The target is YxiS from Bacillaceae: MKDRVIENYQRDEEMMILIFAQWCVNHDLNPVDIYERAYPSQKNNEALKKAIDLTVSKEEADHIPNETLLAALSMFGNEELAFVVSEIKKKG

The starting binder is a nanobody, numbered sequentially along its chain: QLQLVESGGGLVQAGGSMRLSCAASRNPRNDDVGWHRQAPGKQRELVAKILFKFTHYADSVKGRFTISRDNTKNTVYLQMNSLKVEDTAVYYCAASLFRSDEVYWGQGTQVTVSS

Modelled complex:
């Protein structure tokens, strides 16, 4: 059980990025554009590129609750991205 | 509530193939779905997991096992090829949302690989 903590943490981060990318797809948003709004000085994010390739169409995915995404982003220290996501959904 | 039912287990000779099915009571397409196994006297271990197009496999099964899903049937599959005696175990399907406290387990299906 405890011997998997480090592996689970690394996979959890990759899964968080995937959930973010899929959330963008579900809302007809470009994940790269949203990421760049949060981190304008960071361009080539290889983890995000991998995550985008692993998304499915919004018709194949189901709804991802905004709360779930925001909590995951905050848990991994992505507060600027969480802020951008929350601003997009305030108008909703 | 999510209910999971495994099927497809049984007896197979070493070198053979078998496909396990995990039928879900609702579409698990946003769920982190995994197969685990527990051999007698051993701890339960992760075998494979799938979320969207992401897949992950334990080192002991890489290249031999493939996880997949059919969204039209609410079903996740584990295709097991080149089976070995050490693959003998009860195989469990599990599902959870990312970082959820709740993990839903099936009842398990026995896979027995004979030499």
């Amino acid at each position: 059980m405890k011997d998997r903590v480090i592996e689970n943490y690394q996979r959890d981060e990759e899964m968080m990025i995937l959930i973010f990318a899929q959330w963008c797809v579900n809302h007809d948003l470009n994940p790269v554009d949203i990421y760049e709004r949060a981190y304008p000085s960071q361009k080539n994010n290889e983890a995000l590129k991998k995550a985008i390739d692993l998304t499915v169409s919004k018709e194949e995915a189901d709804h991802i609750p905004n709360e779930t995404l925001l909590a995951a982003l905050s848990m991994f220290g992505n507060e600027e991205l969480a802020f951008v996501v929350s601003e997009i959904k305030k108008k909703g | 509530q999510l209910q999971l039912v495994e099927s497809g287990g049984g007896l197979v000779q070493a070198g053979g193939s078998m496909r396990l099915s995990c039928a879900a009571s609702r579409n698990p397409r946003n769920d982190d779905v995994g197969w685990h196994r527990q051999a007698p006297g051993k701890q339960r271990e992760l075998v494979a997991k799938i979320l969207f197009k992401f897949t992950h496999y334990a080192d002991s099964v890489k290249g031999r096992f493939t996880i997949s899903r059919d969204n039209t049937k609410n079903t996740v599959y584990l295709q097991m090829n080149s089976l070995k005696v050490e693959d003998t175990a009860v195989y469990y399907c599990a599902a959870s949302l990312f970082r959820s406290d709740e993990v839903y387990w099936g009842q398990g299906t026995q896979v027995t690989v004979s030499s």

All structures, and all verdicts on whether binding rises, falls or holds, are computed rather than measured.

## Mutant 1

Problem: Is pairing p.Arg29His with p.Asn30Tyr in the binder's CDR1 loop beneficial, detrimental or neutral?

Solution: Strongly detrimental, by prediction. In the starting binder, Arg29 hydrogen-bonds to the target backbone at Glu59 and Glu60, and Asn30 does so at Asp62 and His63. Rings may be unable to reproduce those bonds, though the mutant has no reliable pose to inspect.

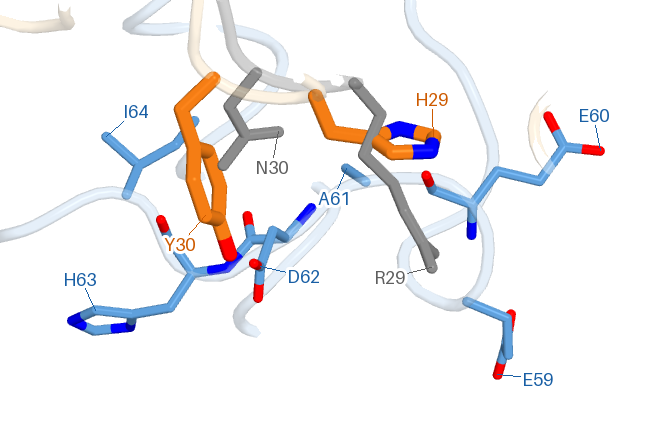
Swaps p.Arg29His and p.Asn30Tyr overlaid on the earlier pose near target Glu59 to Ile64, with old side chains gray, new ones orange and target residues blue. Dashes in these pictures mark polar contacts in a single prediction; only those that persist from model to model count as bonds in the text.

## Mutant 2

Problem: Does a binder with p.Arg29Asn, plus p.Lys53Leu and p.Phe54Tyr in CDR2, retain less affinity than the start?

Solution: Yes, far less is predicted, and its placement is uncertain. Besides changing Arg29, it alters two residues that rest against target Leu54. Any of the three swaps could be responsible.

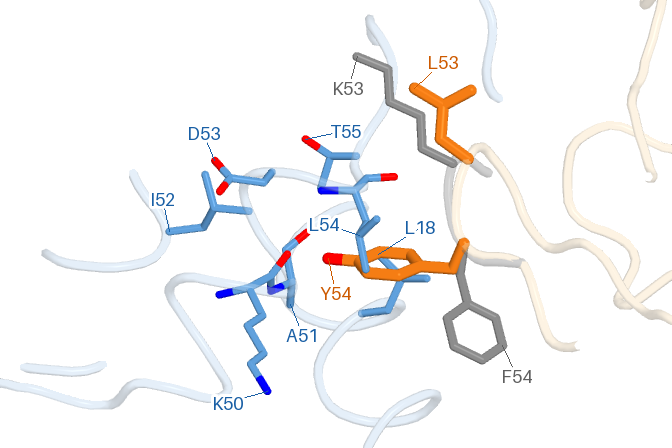
Swaps p.Lys53Leu and p.Phe54Tyr on the earlier pose, near target Leu18 and Leu54.

## Mutant 3

Problem: Would p.Arg29Tyr, p.Asn30Lys and, in CDR3, p.Phe98Asp make a stronger or weaker binder?

Solution: Much weaker in the model, with no dependable pose. Binder Phe98 lies against a largely greasy patch including target Met15, Met16, Ile19, Ala72 and Phe76. Burying a carboxylate there is probably costly, but the CDR1 swaps may matter as much.

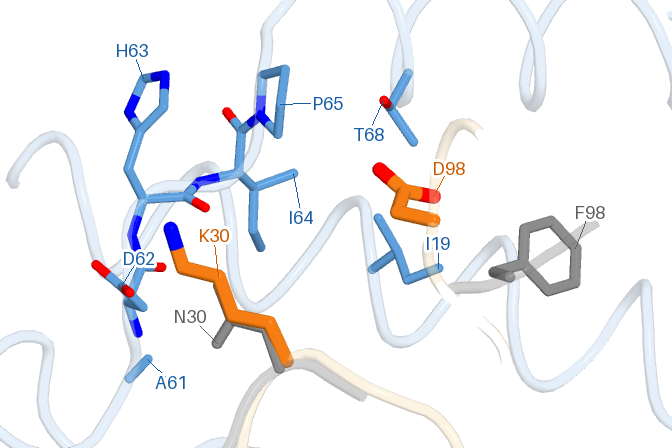
Swaps p.Phe98Asp and p.Asn30Lys on the earlier pose, near target Ile19, Asp62 and Thr68.

## Mutant 4

Problem: Does p.Asn30Asp alone favour binding or disfavour it?

Solution: It disfavours predicted binding and leaves the pose unresolved. Aspartate keeps asparagine's shape but loses the amide hydrogens that can bond to the target backbone. Its charge may also repel target Asp62.

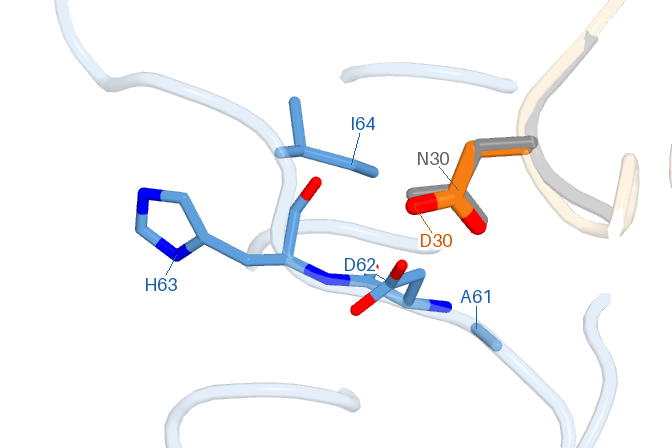
Swap p.Asn30Asp on the earlier pose, beside target Asp62 and His63.

## Mutant 5

Problem: Do p.Arg29Lys, p.Asp32Gly and p.Phe52Val make the association less stable?

Solution: Yes, the computed association is far less stable, with no clear geometry. Binder Asp32 only grazes target Met15, whereas Phe52 presses against target Leu18, Gln22 and Val56. Valine may underfill that site, glycine may loosen CDR1, and lysine offers fewer hydrogen bonds than arginine.

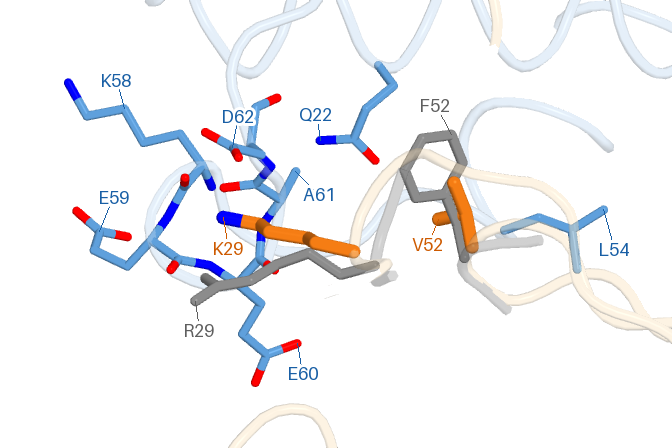
Swaps p.Phe52Val and p.Arg29Lys on the earlier pose, near target Gln22, Glu59 and Glu60.

## Mutant 6

Problem: Which label suits p.Leu51His with p.Lys53Glu: beneficial, detrimental or neutral?

Solution: Detrimental, by a wide predicted margin, and no trustworthy pose emerges. Binder Leu51 contacts target Met15 and Leu18, where polar histidine probably fits poorly. Lys53 bonds to target Leu54 backbone to backbone, which glutamate could also do, but an acid may be unwelcome on this acidic target.

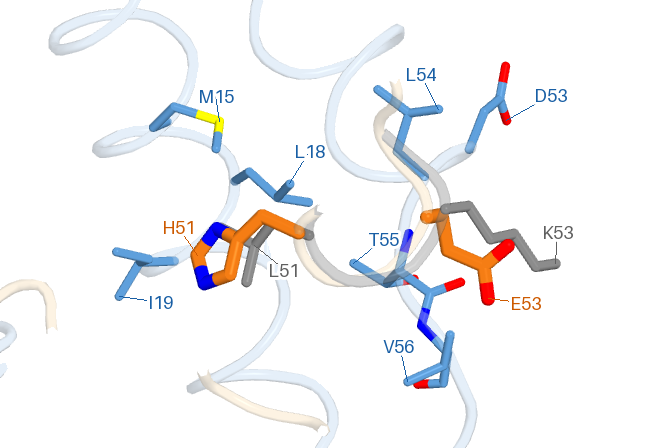
Swaps p.Leu51His and p.Lys53Glu on the earlier pose, near target Met15, Leu18 and Leu54.

## Mutant 7

Problem: Does the mutant with p.Arg29Glu and p.Phe98Tyr retain less affinity?

Solution: Yes, its expected affinity is much lower, and it cannot be placed reliably. Glutamate would face target Glu59 and Glu60, while tyrosine would bring a hydroxyl into Phe98's mostly nonpolar site. Either could hurt, and the start remains the best design so far.

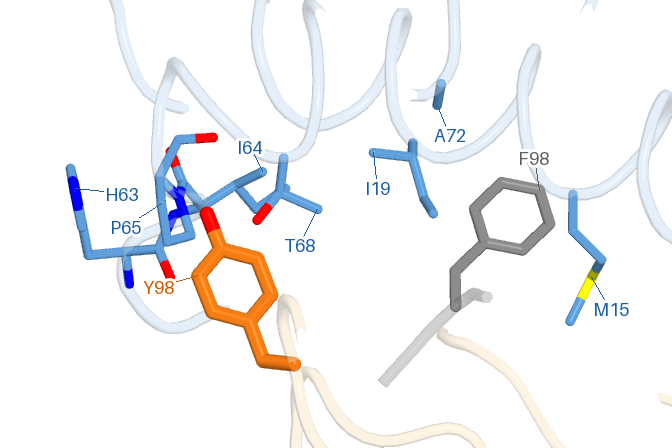
Swap p.Phe98Tyr on the earlier pose, near target Met15, Ile19 and Ala72.

## Mutant 8

Problem: With p.Phe54Trp, would you call the binder stronger or weaker?

Solution: Stronger, by prediction. Tryptophan keeps phenylalanine's contacts with target Met15 and Leu54, reaches Arg11 and Leu18, and hydrogen-bonds to Glu14. The larger ring and its NH plausibly explain the gain, which comes despite a lost salt bridge between binder Arg99 and target Asp12. This swap is carried forward.

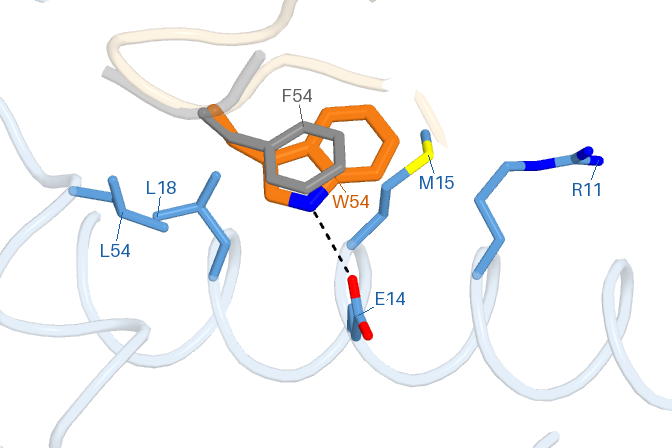
Swap p.Phe54Trp among target Arg11, Glu14, Met15, Leu18 and Leu54.

## Mutant 9

Problem: Do p.Phe98Gly and p.Arg99Met together favour binding or disfavour it?

Solution: They favour it in the model, and both are kept. Glycine gives up nearly all of Phe98's packing. However, where Arg99 leans on target Ala72 and Met75, Met99 covers Asp12, Met15, Met16, Ile19 and Phe76. Methionine seems to take over the greasy patch that the ring vacates.

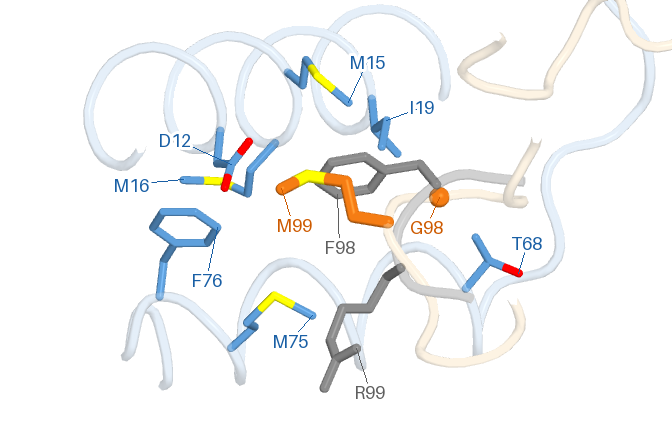
Swaps p.Phe98Gly and p.Arg99Met near target Met15, Met16, Ile19 and Phe76.

## Mutant 10

Problem: Do p.Pro28Ile and p.Lys49Gln destabilise the association?

Solution: No, it is predicted to become more stable, so both swaps stay. Binder Lys49 sits near the like charge of target Arg11, and glutamine replaces that pairing with a hydrogen bond. Position 28 makes no lasting contact either way, but binder Asn27 gains a hydrogen bond to target Asp62, perhaps because removing proline frees the loop. Either swap could supply the benefit.

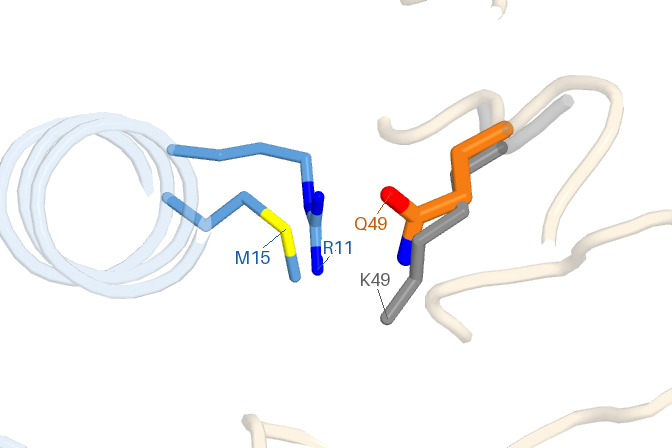
Swap p.Lys49Gln beside target Arg11 and Met15.

## Mutant 11

Problem: Is p.Phe52Leu with p.Gly98Leu beneficial, detrimental or neutral?

Solution: Detrimental to computed binding, so neither is kept. Leu98 settles against target Ile19, Ile64 and Thr68, but Leu52 loses phenylalanine's contact with target Val56. The shorter reach at 52 may outweigh the added packing.

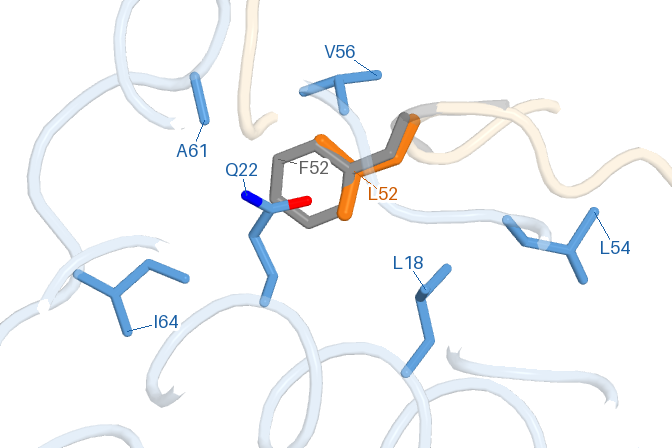
Swap p.Phe52Leu near target Leu18, Gln22 and Val56.

## Mutant 12

Problem: Do p.Gln49Lys, p.Trp54Leu and p.Gly98Phe leave less affinity than the best design so far has?

Solution: No, predicted affinity rises, and all three are carried forward. Phe98 again covers target Asp12, Met15, Met16, Ile19 and Ala72, while Met99 leaves Asp12 and Met15 and gains Ala72. Binder Leu54 touches target Glu14, Leu18 and Leu54 without tryptophan's hydrogen bond, and Lys49 again faces target Arg11. Having two hydrophobic residues in CDR3 may outweigh these apparent costs.

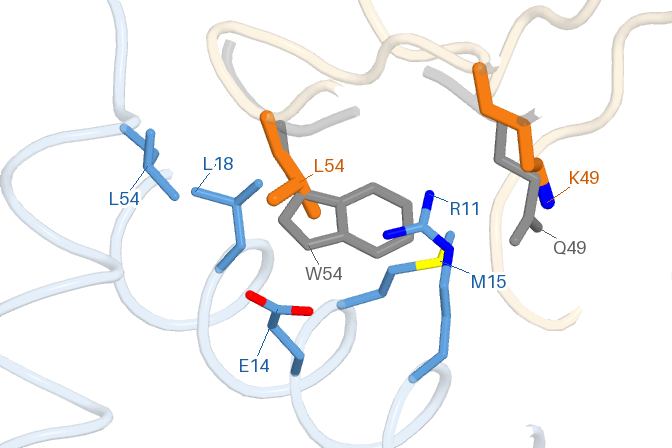
Swaps p.Trp54Leu and p.Gln49Lys near target Arg11, Glu14 and Leu18.

## Mutant 13

Problem: Would p.Asp32Asn, p.Phe52Leu and p.Leu54Gly give a stronger or weaker binder?

Solution: A far weaker one is expected, with no settled pose. In the best design so far, Asp32 forms a salt bridge with target Arg11, which neutral asparagine cannot make. The other swaps shrink two side chains on target Leu18, probably compounding the loss.

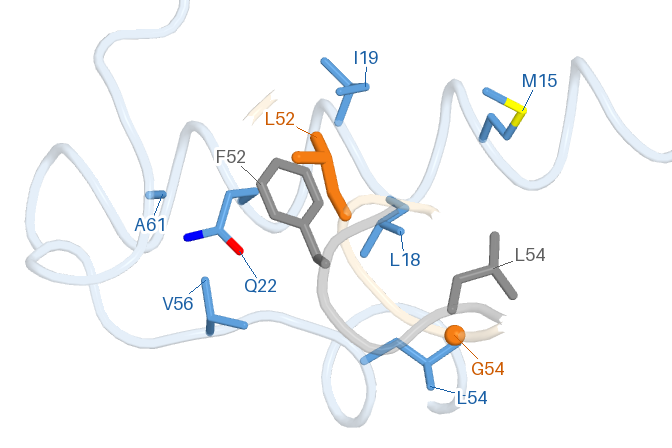
Swaps p.Phe52Leu and p.Leu54Gly on the earlier pose, near target Leu18, Gln22 and Val56.

## Mutant 14

Problem: Does p.Leu54Arg with p.Thr55Ile favour binding or disfavour it?

Solution: Neither, the prediction suggests, and the pair is not adopted. The pose shifts, but Arg54 still lies against target Leu18 and Leu54, presumably using its hydrocarbon stem. Neither residue at binder position 55 engages the target consistently.

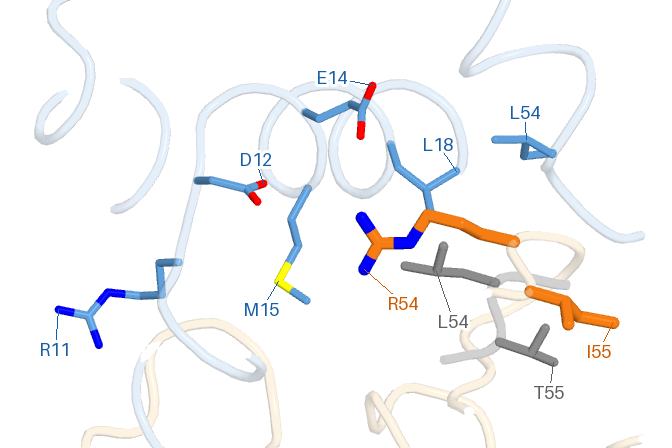
Swaps p.Leu54Arg and p.Thr55Ile near target Glu14, Leu18 and Leu54.

## Mutant 15

Problem: Do p.Arg29Val and p.Asp32Tyr make the complex less stable?

Solution: Yes, much less stable as modelled. Arg29 rests on target Ala61, whereas valine only brushes that loop. Tyr32 contacts target Tyr9 and Met15 but forfeits the salt bridge to Arg11. The binder shifts, and new contacts elsewhere apparently fail to compensate.

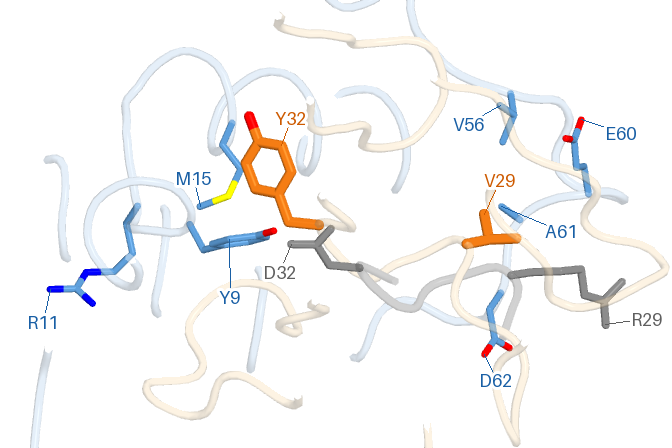
Swaps p.Arg29Val and p.Asp32Tyr near target Tyr9, Arg11, Met15 and Ala61.

## Mutant 16

Problem: How would you label p.Asn30Leu: beneficial, detrimental or neutral?

Solution: Severely detrimental, by prediction, with no credible pose. Leucine is about asparagine's size, but its side chain cannot hydrogen-bond to the backbone of target Asp62 and His63. Together with p.Asn30Asp, this suggests that the amide itself matters.

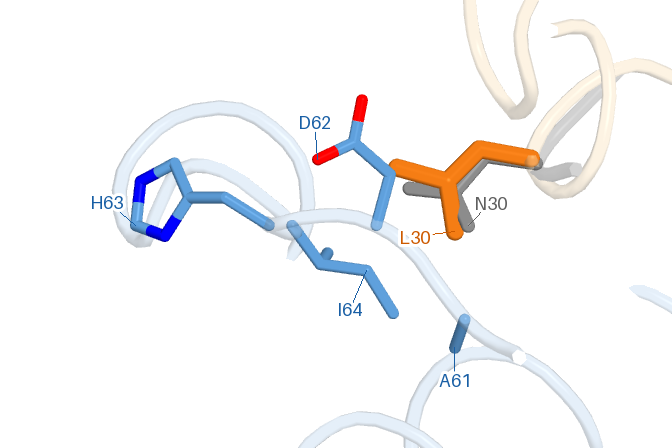
Swap p.Asn30Leu on the earlier pose, beside target Asp62 and His63.

## Mutant 17

Problem: Does a binder carrying p.Phe52Ser and p.Lys53Tyr retain less affinity?

Solution: Yes, computed affinity falls sharply, and the binding geometry is uncertain. Small, polar serine is unlikely to replace Phe52 against target Leu18, Ile19, Gln22 and Val56. Tyrosine might also disturb the backbone bond from position 53 to target Leu54.

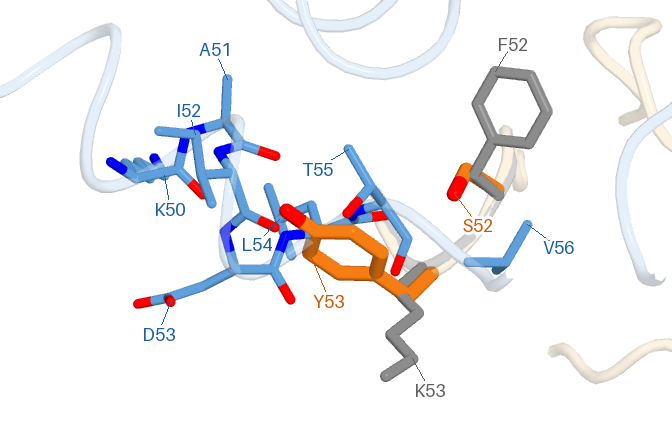
Swaps p.Phe52Ser and p.Lys53Tyr on the earlier pose, near target Leu54 and Val56.

## What the target wants

The best design overall is mutant 12: QLQLVESGGGLVQAGGSMRLSCAASRNIRNDDVGWHRQAPGKQRELVAKILFKLTHYADSVKGRFTISRDNTKNTVYLQMNSLKVEDTAVYYCAASLFMSDEVYWGQGTQVTVSS

It differs from the start by p.Pro28Ile, p.Phe54Leu and p.Arg99Met, and is predicted to bind far better.

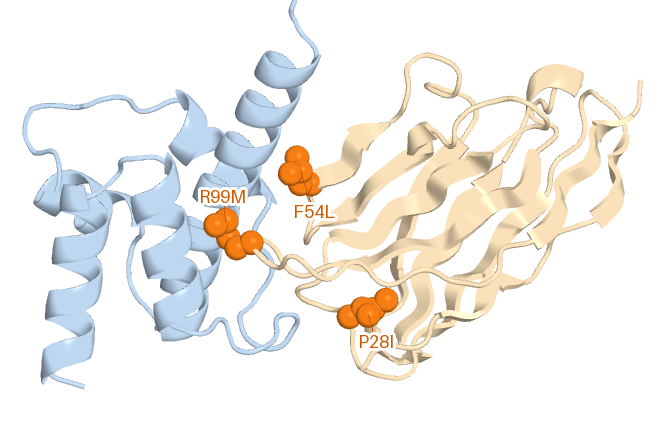
The final complex, with the target pale blue, the binder pale orange and side chains that differ from the start as orange spheres.

The predictions favour hydrophobic cover for the target helix bearing Met15, Leu18 and Ile19, supplied by binder Leu51, Phe52 and Phe98, with Met99 extending it to target Ala72 and Met75. Glycine at 98 is tolerated alongside Met99, but the best design fills both positions. Binder position 54 appears to need a side chain that packs against target Leu54: tryptophan improves on phenylalanine, and leucine and arginine also serve in the combinations tried.

Around this core, they favour Asn30's amide on the target backbone at Asp62 and His63, Asp32's charge against target Arg11, Arg29 beside target Ala61, and Lys53's backbone bond. The clearest thing to avoid is replacing Asn30, where single swaps lower predicted binding. Every mutant that alters Arg29, Asp32, Leu51, Phe52 or Lys53, or puts aspartate or tyrosine at 98, also fares worse, although those swaps always come with others and their individual costs remain uncertain.